# Mutational analysis of a nanobody designed against an mRNA interferase

Target, an mRNA interferase from Pseudomonadota (possibly a single domain): MLRGEVWWVEFEPAVGSEIRKTRPAVIVSNDAANRNLSRVVVVPVTSSAGRQYPGEAVVTVGGQSSKAMADQIMAADKSRLKTRMGALSKAQMLAVEDAIRVHLALAR

Starting nanobody (VHH): QVQLVESGGGLVQAGDSLRLSCAASGRPNPATIMGWFRQALGKEREFVAVIIVAAGVTYYTDSVKGRFTISRDNAKNTVYLQMNSLKPEDTAVYYCARTDRWIDDPPTGLEEYQYWGQGTQVTVSS

Structure prediction before any mutation:
């Protein structure tokens, strides 16, 4: 489980407006944390076409254009990560990082 | 091109069990979703059960929860539907469906599926 990898992640059980069901998500936590903790930090991906919000990044998952939703960033126990689908390109990871910065109001 | 072949349909009595099989000719990719839909005479085709093949995650329509189980055998590139406690209302043509394009809400809509089998008849007599 490495930073930039895309996995099928189980988001159930969920509460309220939290992301639900099993969907692709990109690992955004650093690899030292990924090696040493029982959990990773992920950004869920949606297949939905439509307007891209500033807290979203366009990515390619399963050979199709998708959006990483930084507003749904969360810690996930490793048991929620079901299977690896692939990894984002360096450029796509930079776009995801920018979406996280915007959503979390982080300095550049 | 992916081809899907269903088998295992038949005539049974209420309370009986059947197991449907769907053999696929093309290997799944990490995004592949397969499932079962059914169409009763004079009705629209409806969602029964789907599986995210790589992850083994399953979803069911409410009317079959607890009675039907979808499963996979990756070595055989085959998906199964175990149908227990069958009711006359389960009478339909059952279709295997597959898509290699992932969808963030496992799809219950017919339009999301790229490949369809020929169908197998399941008839449950009272």
């Amino acid at each position: 489980m490495l930073r930039g990898e895309v996995w099928w992640v189980e988001f159930e059980p969920a509460v309220g407006s939290e992301i639900r069901k099993t969907r692709p998500a990109v690992i955004v936590s650093n690899d030292a944390a990924n090696r040493n903790l029982s959990r990773v930090v992920v950004v869920p991906v949606t297949s939905s076409a439509g307007r891209q919000y500033p807290g979203e990044a366009v990515v390619t998952v399963g050979g199709q254009s998708s959006k990483a939703m930084a507003d749904q960033i969360m810690a996930a126990d490793k048991s929620r990560l079901k299977t690896r689908m692939g990894a984002l390109s360096k450029a796509q990871m930079l776009a995801v990082e920018d979406a996280i910065r915007v959503h979390l109001a982080l300095a550049r | 091109q992916v081809q899907l072949v269903e088998s295992g349909g038949g005539l049974v009595q209420a309370g009986d069990s059947l197991r449907l099989s769907c053999a696929a000719s093309g290997r799944p990719n990490p995004a592949t979703i397969m499932g079962w839909f059914r169409q009763a005479l004079g009705k629209e085709r409806e969602f029964v059960a789907v599986i995210i093949v790589a992850a083994g995650v399953t979803y069911y329509t409410d009317s079959v929860k607890g009675r039907f189980t979808i499963s996979r055998d990756n070595a055989k590139n085959t998906v199964y539907l175990q149908m227990n406690s069958l009711k006359p209302e389960d009478t339909a043509v059952y279709y295997c469906a597959r898509t290699d394009r992932w969808i963030d809400d496992p799809p219950t809509g017919l339009e999301e599926y790229q490949y369809w089998g020929q169908g197998t008849q399941v008839t449950v007599s009272s």

The site lay mostly on target strands. In the starting complex, the binder's CDR1 and CDR2 covered target Trp8, Thr22 and Met85. CDR3 inserted Trp102 among target Trp8, Pro24, Val45 and Val61, and presented aspartates to target Lys21 and Arg23. Residues are numbered sequentially along each chain, not by an antibody scheme.

All structures and outcomes came from computational prediction, and none was measured in an assay.

## 1. Ile52 to Met

Binder Ile52, in CDR2, rested against target Trp8 and Thr22. With Met in its place the nanobody was predicted to bind worse, and the starting sequence remained the working design. Met52 touched only Trp8, and binder Tyr59 lost its hydrogen bond to the target Thr22 backbone. The compact, β-branched isoleucine may fit this surface better than a flexible chain.

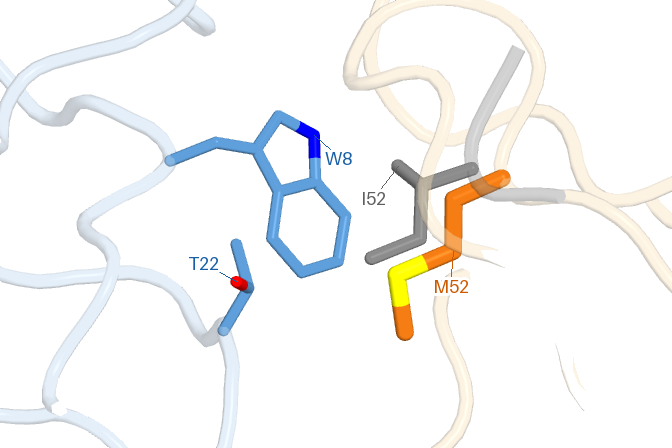
Binder Ile52 (gray) to Met (orange), with target Trp8 and Thr22 (blue). These views use one predicted model apiece and draw its polar contacts as dashes; the description keeps to bonds found in a majority of the models.

## 2. Ala54 to Asp and Tyr59 to Arg

In CDR2, Ala54 grazed target Thr83, while Tyr59 hydrogen-bonded to the target Thr22 backbone. Predicted binding was about the same for the double mutant, which was not kept. Asp54 stayed peripheral, Arg59 found no stable partner, and binder Asp105 lost its salt bridge to target Lys21. Neither lost interaction appeared essential, although the mutations could have offset each other.

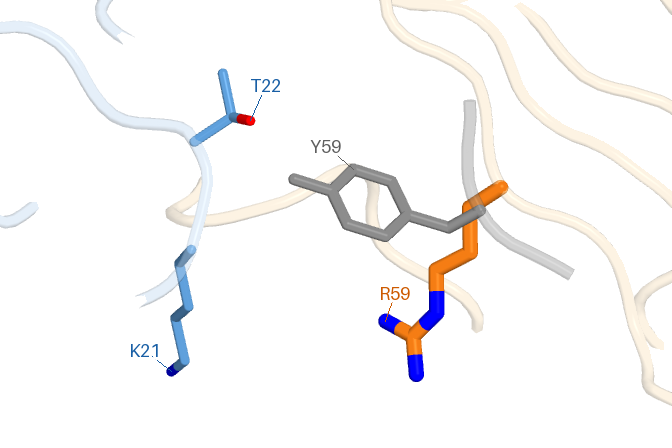
Binder Tyr59 to Arg, with target Lys21 and Thr22.

## 3. Ile52 to Phe and Ala54 to Pro

This mutant replaced binder Ile52, which lay against target Trp8 and Thr22, and binder Ala54, beside target Thr83. It was predicted to bind far worse and was discarded. No reliable binding orientation emerged, so contacts could not be assigned. The phenyl ring may have crowded the interface, or proline may have distorted CDR2.

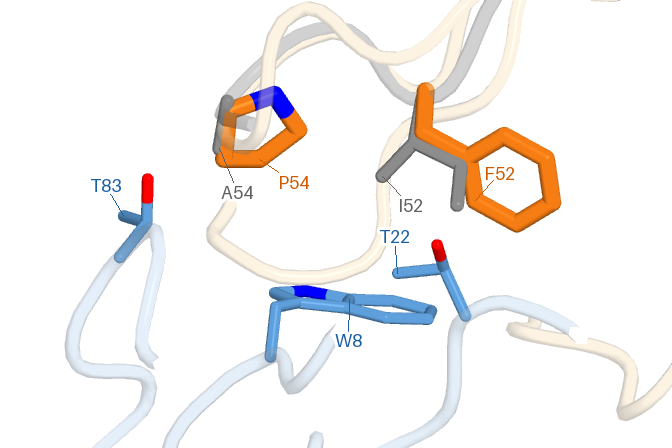
Binder Ile52 to Phe and Ala54 to Pro, with target Trp8, Thr22 and Thr83.

## 4. Ala31 to Ser

Ala31, in CDR1, made only glancing contact with target Trp8 and Met85. The serine mutant was predicted to bind better and became the working design. Ser31 lightly touched target Gly62 and Met85, and binder Arg101 settled against target Gln64. A small polar group may suit this rim position, but its own contacts did not explain the gain.

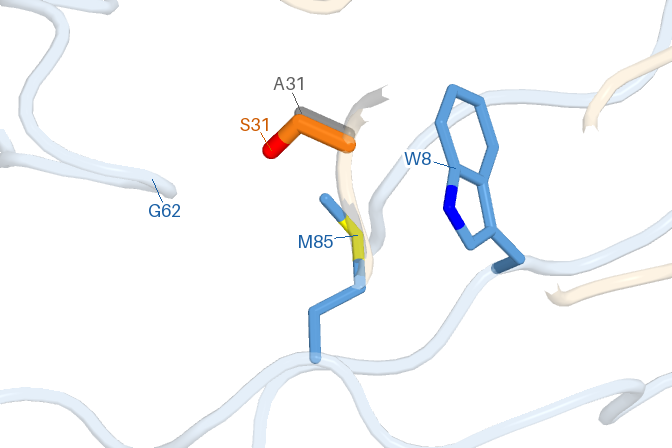
Binder Ala31 to Ser, with target Trp8, Gly62 and Met85.

## 5. Ser31 to Arg

The binder's new Ser31, just within reach of target Gly62 and Met85, was changed to Arg. Predicted binding was far worse, so serine stayed. Arg31 pressed against Gly62, while binder Arg101 left target Gln64 and binder Trp102 lost its hydrogen bond to the target Val61 backbone. The long, charged side chain probably disturbed the seating of neighbouring CDR3.

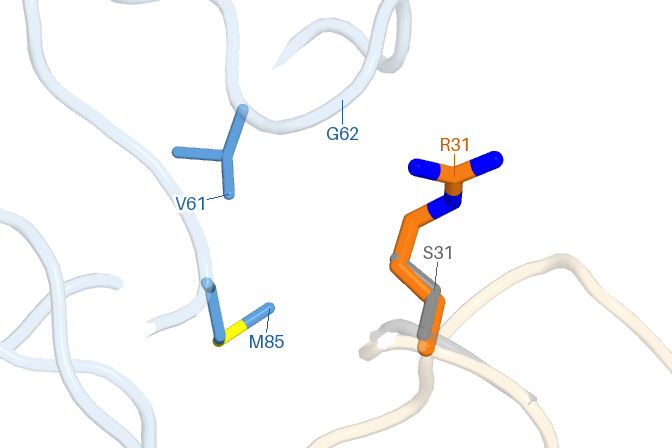
Binder Ser31 to Arg, with target Val61, Gly62 and Met85.

## 6. Pro30 to Val and Trp102 to Val

Pro30, in CDR1, contacted target Met85 and hydrogen-bonded through its backbone to target Trp8. Trp102, in CDR3, filled a target pocket that included Trp8, Pro24, Val45, Val61 and Met85. The double mutant, predicted to bind far worse, was dropped. Val30 preserved the proline's contacts. Val102 made backbone hydrogen bonds to target Ser47 and Gln64, but its packing shrank to Pro24 and Val61. An underfilled pocket was the likelier cause, though the mutations were not separated.

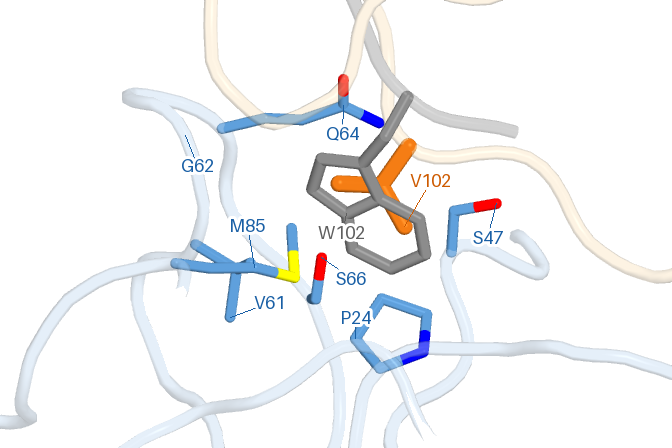
Binder Trp102 to Val, with target residues including Pro24, Ser47, Val61 and Gln64.

## 7. Tyr59 to Asn

Binder Tyr59 reached from CDR2 to hydrogen-bond with the target Thr22 backbone. Shortening it to Asn made little difference to predicted binding, and tyrosine was retained. Asn59 had no persistent target contact. Binder Pro106 left target Lys21, while the backbone of binder Asp104 gained a hydrogen bond to target Ser47. As in mutant 2, the tyrosine's bond seemed dispensable.

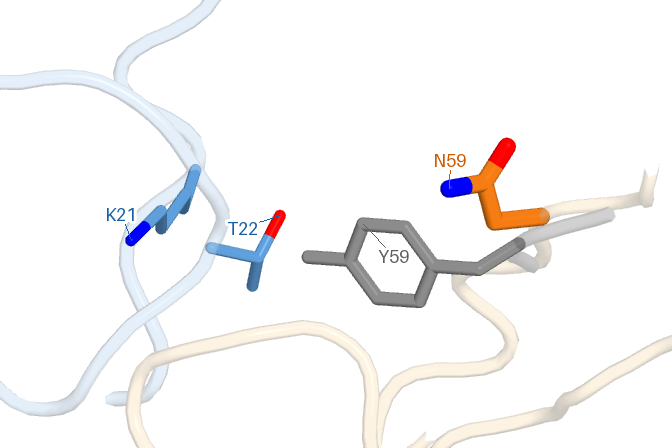
Binder Tyr59 to Asn, with target Lys21 and Thr22.

## 8. Ile52 to Met in the Ser31 background

Binder Ile52 still spanned target Trp8 and Thr22 in the working design. The Met mutant was again predicted to bind worse and was set aside. It lost both the packing on Thr22 and binder Tyr59's hydrogen bond to that residue's backbone. The apparent preference for isoleucine's shape had thus survived the change in CDR1.

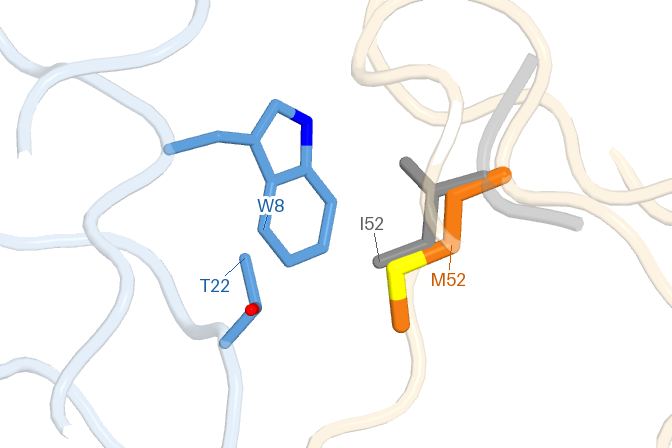
Binder Ile52 to Met, with target Trp8 and Thr22.

## 9. Trp102 to His

Binder Trp102, which occupied the pocket and hydrogen-bonded to the target Val61 backbone, was mutated alone. The histidine mutant was predicted to bind far worse, leaving the working design unchanged. His102 touched target Pro24 and Ser47 and hydrogen-bonded to target Ser66, but lost the Val61 bond and most hydrophobic contacts. Like valine, the smaller and more polar ring probably could not replace the broad surface of an indole.

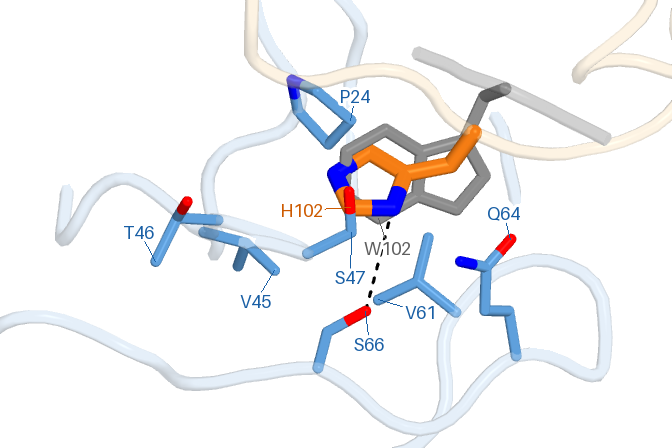
Binder Trp102 to His, with target residues including Pro24, Ser47, Val61 and Ser66.

## 10. Ala54 to Ser and Pro107 to Glu

Ala54, in CDR2, skimmed target Thr83, and Pro107, in CDR3, had no regular target contact. Together the mutations gave better predicted binding, and both entered the working design. Ser54 only brushed target Trp8 and Thr83, whereas Glu107 formed a salt bridge with target Lys21. Binder Asp104 gained hydrogen bonds to target Ser47 and Ser48, although some CDR3 packing was lost. Charge pairing or a loop freed from proline's constraint may have helped, but this mutant alone could not apportion the gain.

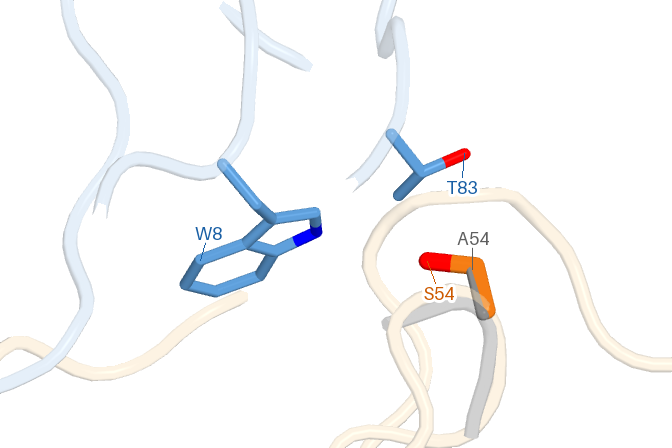
Binder Ala54 to Ser, with target Trp8 and Thr83.

## 11. Ile103 to Met

Ile103, in CDR3, scarcely reached target Ser47. The Met mutant was predicted to bind better and was carried forward. Met103 was equally peripheral, but binder Arg101 and Trp102 regained contact with target Gln64 and Ser66, respectively. Hydrogen bonds from binder Asp104 to target Ser48 were lost, as was one from binder Tyr59 to target Thr22. These mixed changes offered no clear explanation, though CDR3 may have settled more favourably.

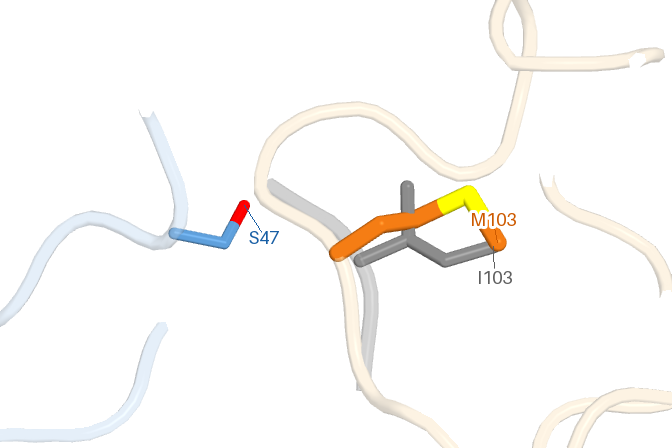
Binder Ile103 to Met, with target Ser47.

## 12. Ile52 to Leu and Ala55 to Leu

Both CDR2 residues lay against target Trp8, and Ile52 also met target Thr22. With two leucines the nanobody was predicted to bind worse, and neither was kept. Leu52 lost Thr22, while Leu55 extended to target Lys82 and Thr83. Binder Pro30 left target Met85, and binder Ser54 lost a backbone hydrogen bond to Thr83. Altered branching at 52 or added bulk at 55 may have displaced the loops.

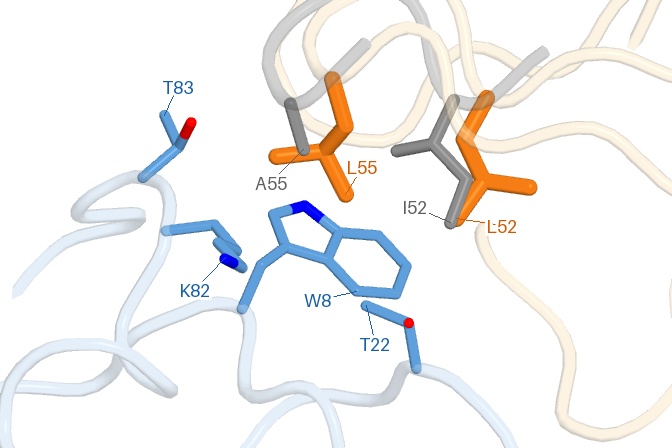
Binder Ile52 to Leu and Ala55 to Leu, with target Trp8, Thr22, Lys82 and Thr83.

## 13. Ile52 to Met and Met103 to Leu

Binder Ile52 contacted target Trp8 and Thr22, and binder Met103 grazed target Ser47. Replacing both made predicted binding far worse, and the working design stood. Met52 kept both contacts this time, so losing Thr22 may not be the whole reason methionine fared poorly. Leu103 had no lasting contact, and binder Asp104 lost its backbone hydrogen bond to Ser47 while gaining a bond to the target Ser48 backbone. A CDR3 shift may have added to the cost of Met52, but the contacts did not explain so large a drop.

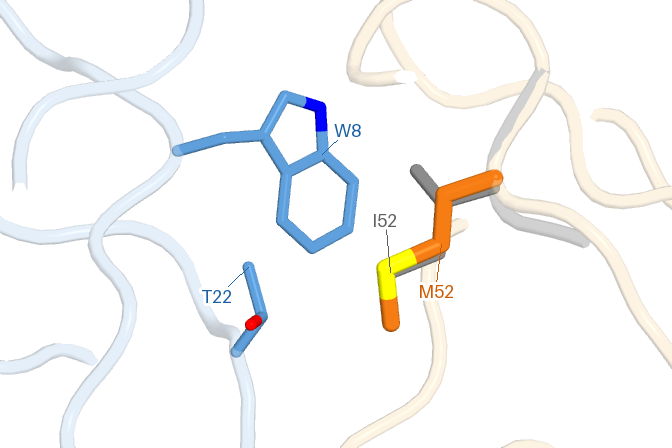
Binder Ile52 to Met, with target Trp8 and Thr22.

## 14. Ser31 to Val

Ser31, in CDR1, sat at the fringe of target Trp8, Gly62 and Met85. Valine gave worse predicted binding and was not adopted. Val31 leaned on Met85, while binder Trp102 lost contact with both Met85 and target Ser66. As with arginine, a larger residue here seemed to gain its own contact at the tryptophan's expense.

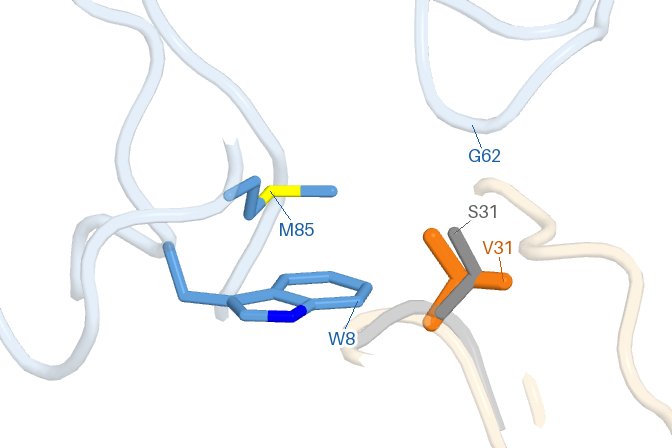
Binder Ser31 to Val, with target Trp8, Gly62 and Met85.

## 15. Asp105 to Gln and Glu107 to Lys

Both CDR3 carboxylates formed salt bridges with target Lys21. The mutant lacking them was predicted to bind worse and was discarded. Gln105 only brushed Lys21, Lys107 had no stable partner, and binder Tyr59 lost its packing against Lys21. Removing both negative charges and adding a positive one probably made the loop a poorer match for the target lysine.

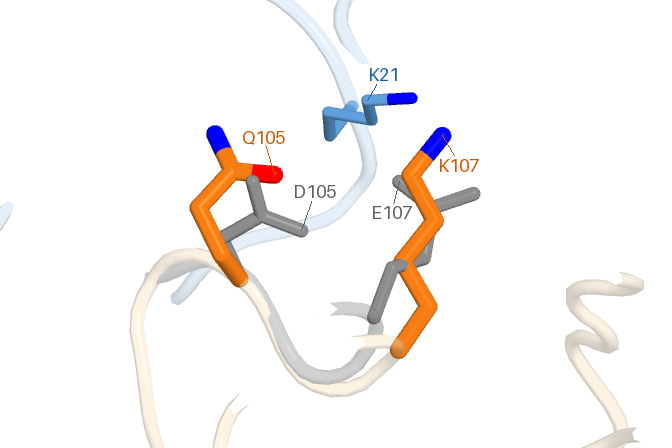
Binder Asp105 to Gln and Glu107 to Lys, with target Lys21.

## 16. Asp105 to Trp

Binder Asp105, salt-bridged to target Lys21, was replaced while binder Glu107 stayed in place. Predicted binding was essentially unchanged, and aspartate was retained. Trp105 lay against Lys21. Ring packing on the lysine may have compensated for the lost salt bridge, or Glu107 may have supplied enough charge pairing alone.

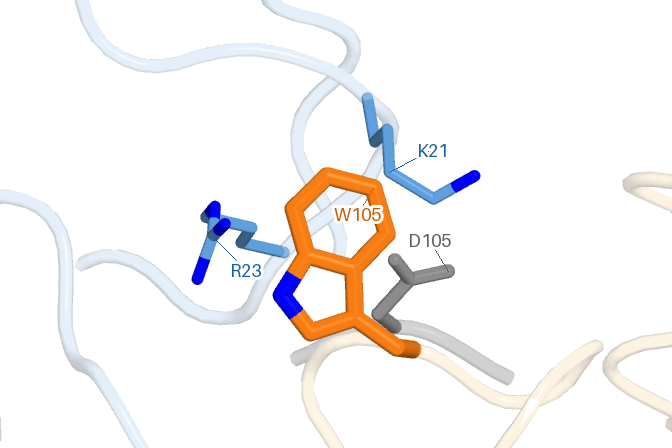
Binder Asp105 to Trp, with target Lys21 and Arg23.

## 17. Asp105 to Asn

This mutation neutralised binder Asp105, a salt-bridge partner of target Lys21, while preserving its size. The mutant was predicted to bind about as well as the working design and did not replace it. Asn105 hydrogen-bonded to Lys21. A charge at 105 therefore seemed unnecessary, at least with binder Glu107 present.

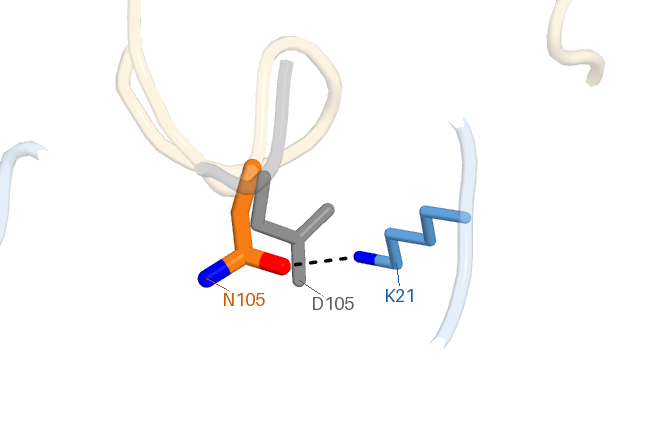
Binder Asp105 to Asn, with target Lys21.

## 18. Ser54 to Ala

In the working design, CDR2 Ser54 rested on target Thr83 and hydrogen-bonded to it through the binder backbone. Reversion to Ala left predicted binding about level, and serine was kept. Ala54 made only marginal contact with Thr83. The serine's contacts apparently added little, which pointed to Pro107 to Glu as the likelier source of the gain in mutant 10.

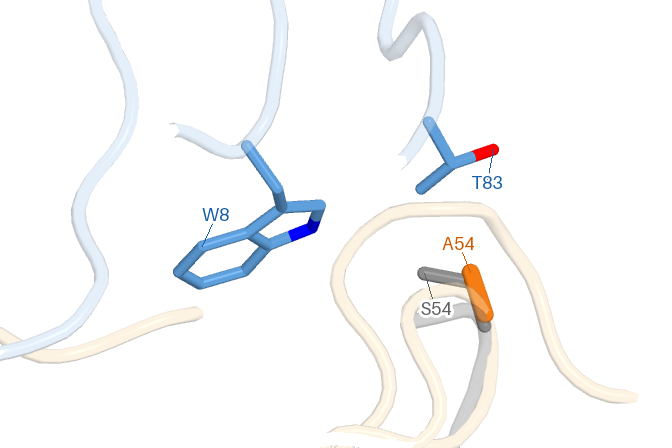
Binder Ser54 to Ala, with target Trp8 and Thr83.

## Final design and target preferences

The best design was mutant 11, which carried Ala31 to Ser, Ala54 to Ser, Ile103 to Met and Pro107 to Glu. It was predicted to bind far better than the starting nanobody, with a confidently modelled interface.

Final sequence: QVQLVESGGGLVQAGDSLRLSCAASGRPNPSTIMGWFRQALGKEREFVAVIIVSAGVTYYTDSVKGRFTISRDNAKNTVYLQMNSLKPEDTAVYYCARTDRWMDDPETGLEEYQYWGQGTQVTVSS

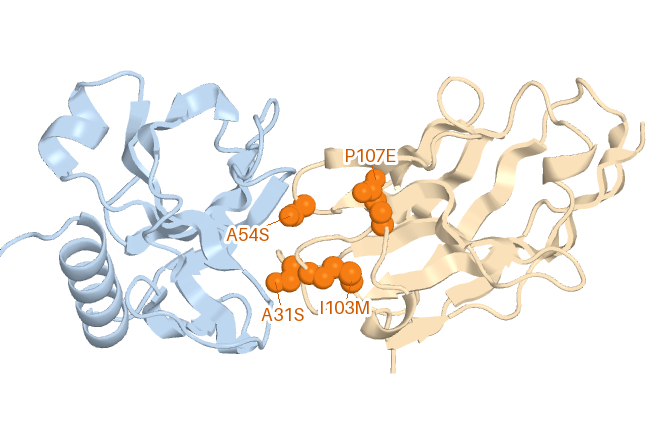
The final complex, with the target in pale blue, the binder in pale orange and side chains that differ from the start as orange spheres.

The predictions favoured an interface built around binder Trp102, whose indole filled the target's hydrophobic pocket and hydrogen-bonded to the target Val61 backbone. They also favoured β-branched Ile52 against target Trp8 and Thr22, since every mutant with Met, Leu or Phe there was predicted to bind worse, although only Met was tested alone. Binder Asp104 paired with target Arg23 and hydrogen-bonded to target Thr46 and Ser47, but was never mutated, so its importance rests on contacts only.

Around this core, the predictions favoured a small polar serine at binder position 31, methionine at 103, and an acidic residue near target Lys21, probably best placed at binder position 107. Binder positions 54, 59 and 105 tolerated several substitutions. The changes to avoid, by these predictions, were shrinking residue 102, reshaping residue 52, enlarging residue 31 and turning the acidic patch opposite target Lys21 positive.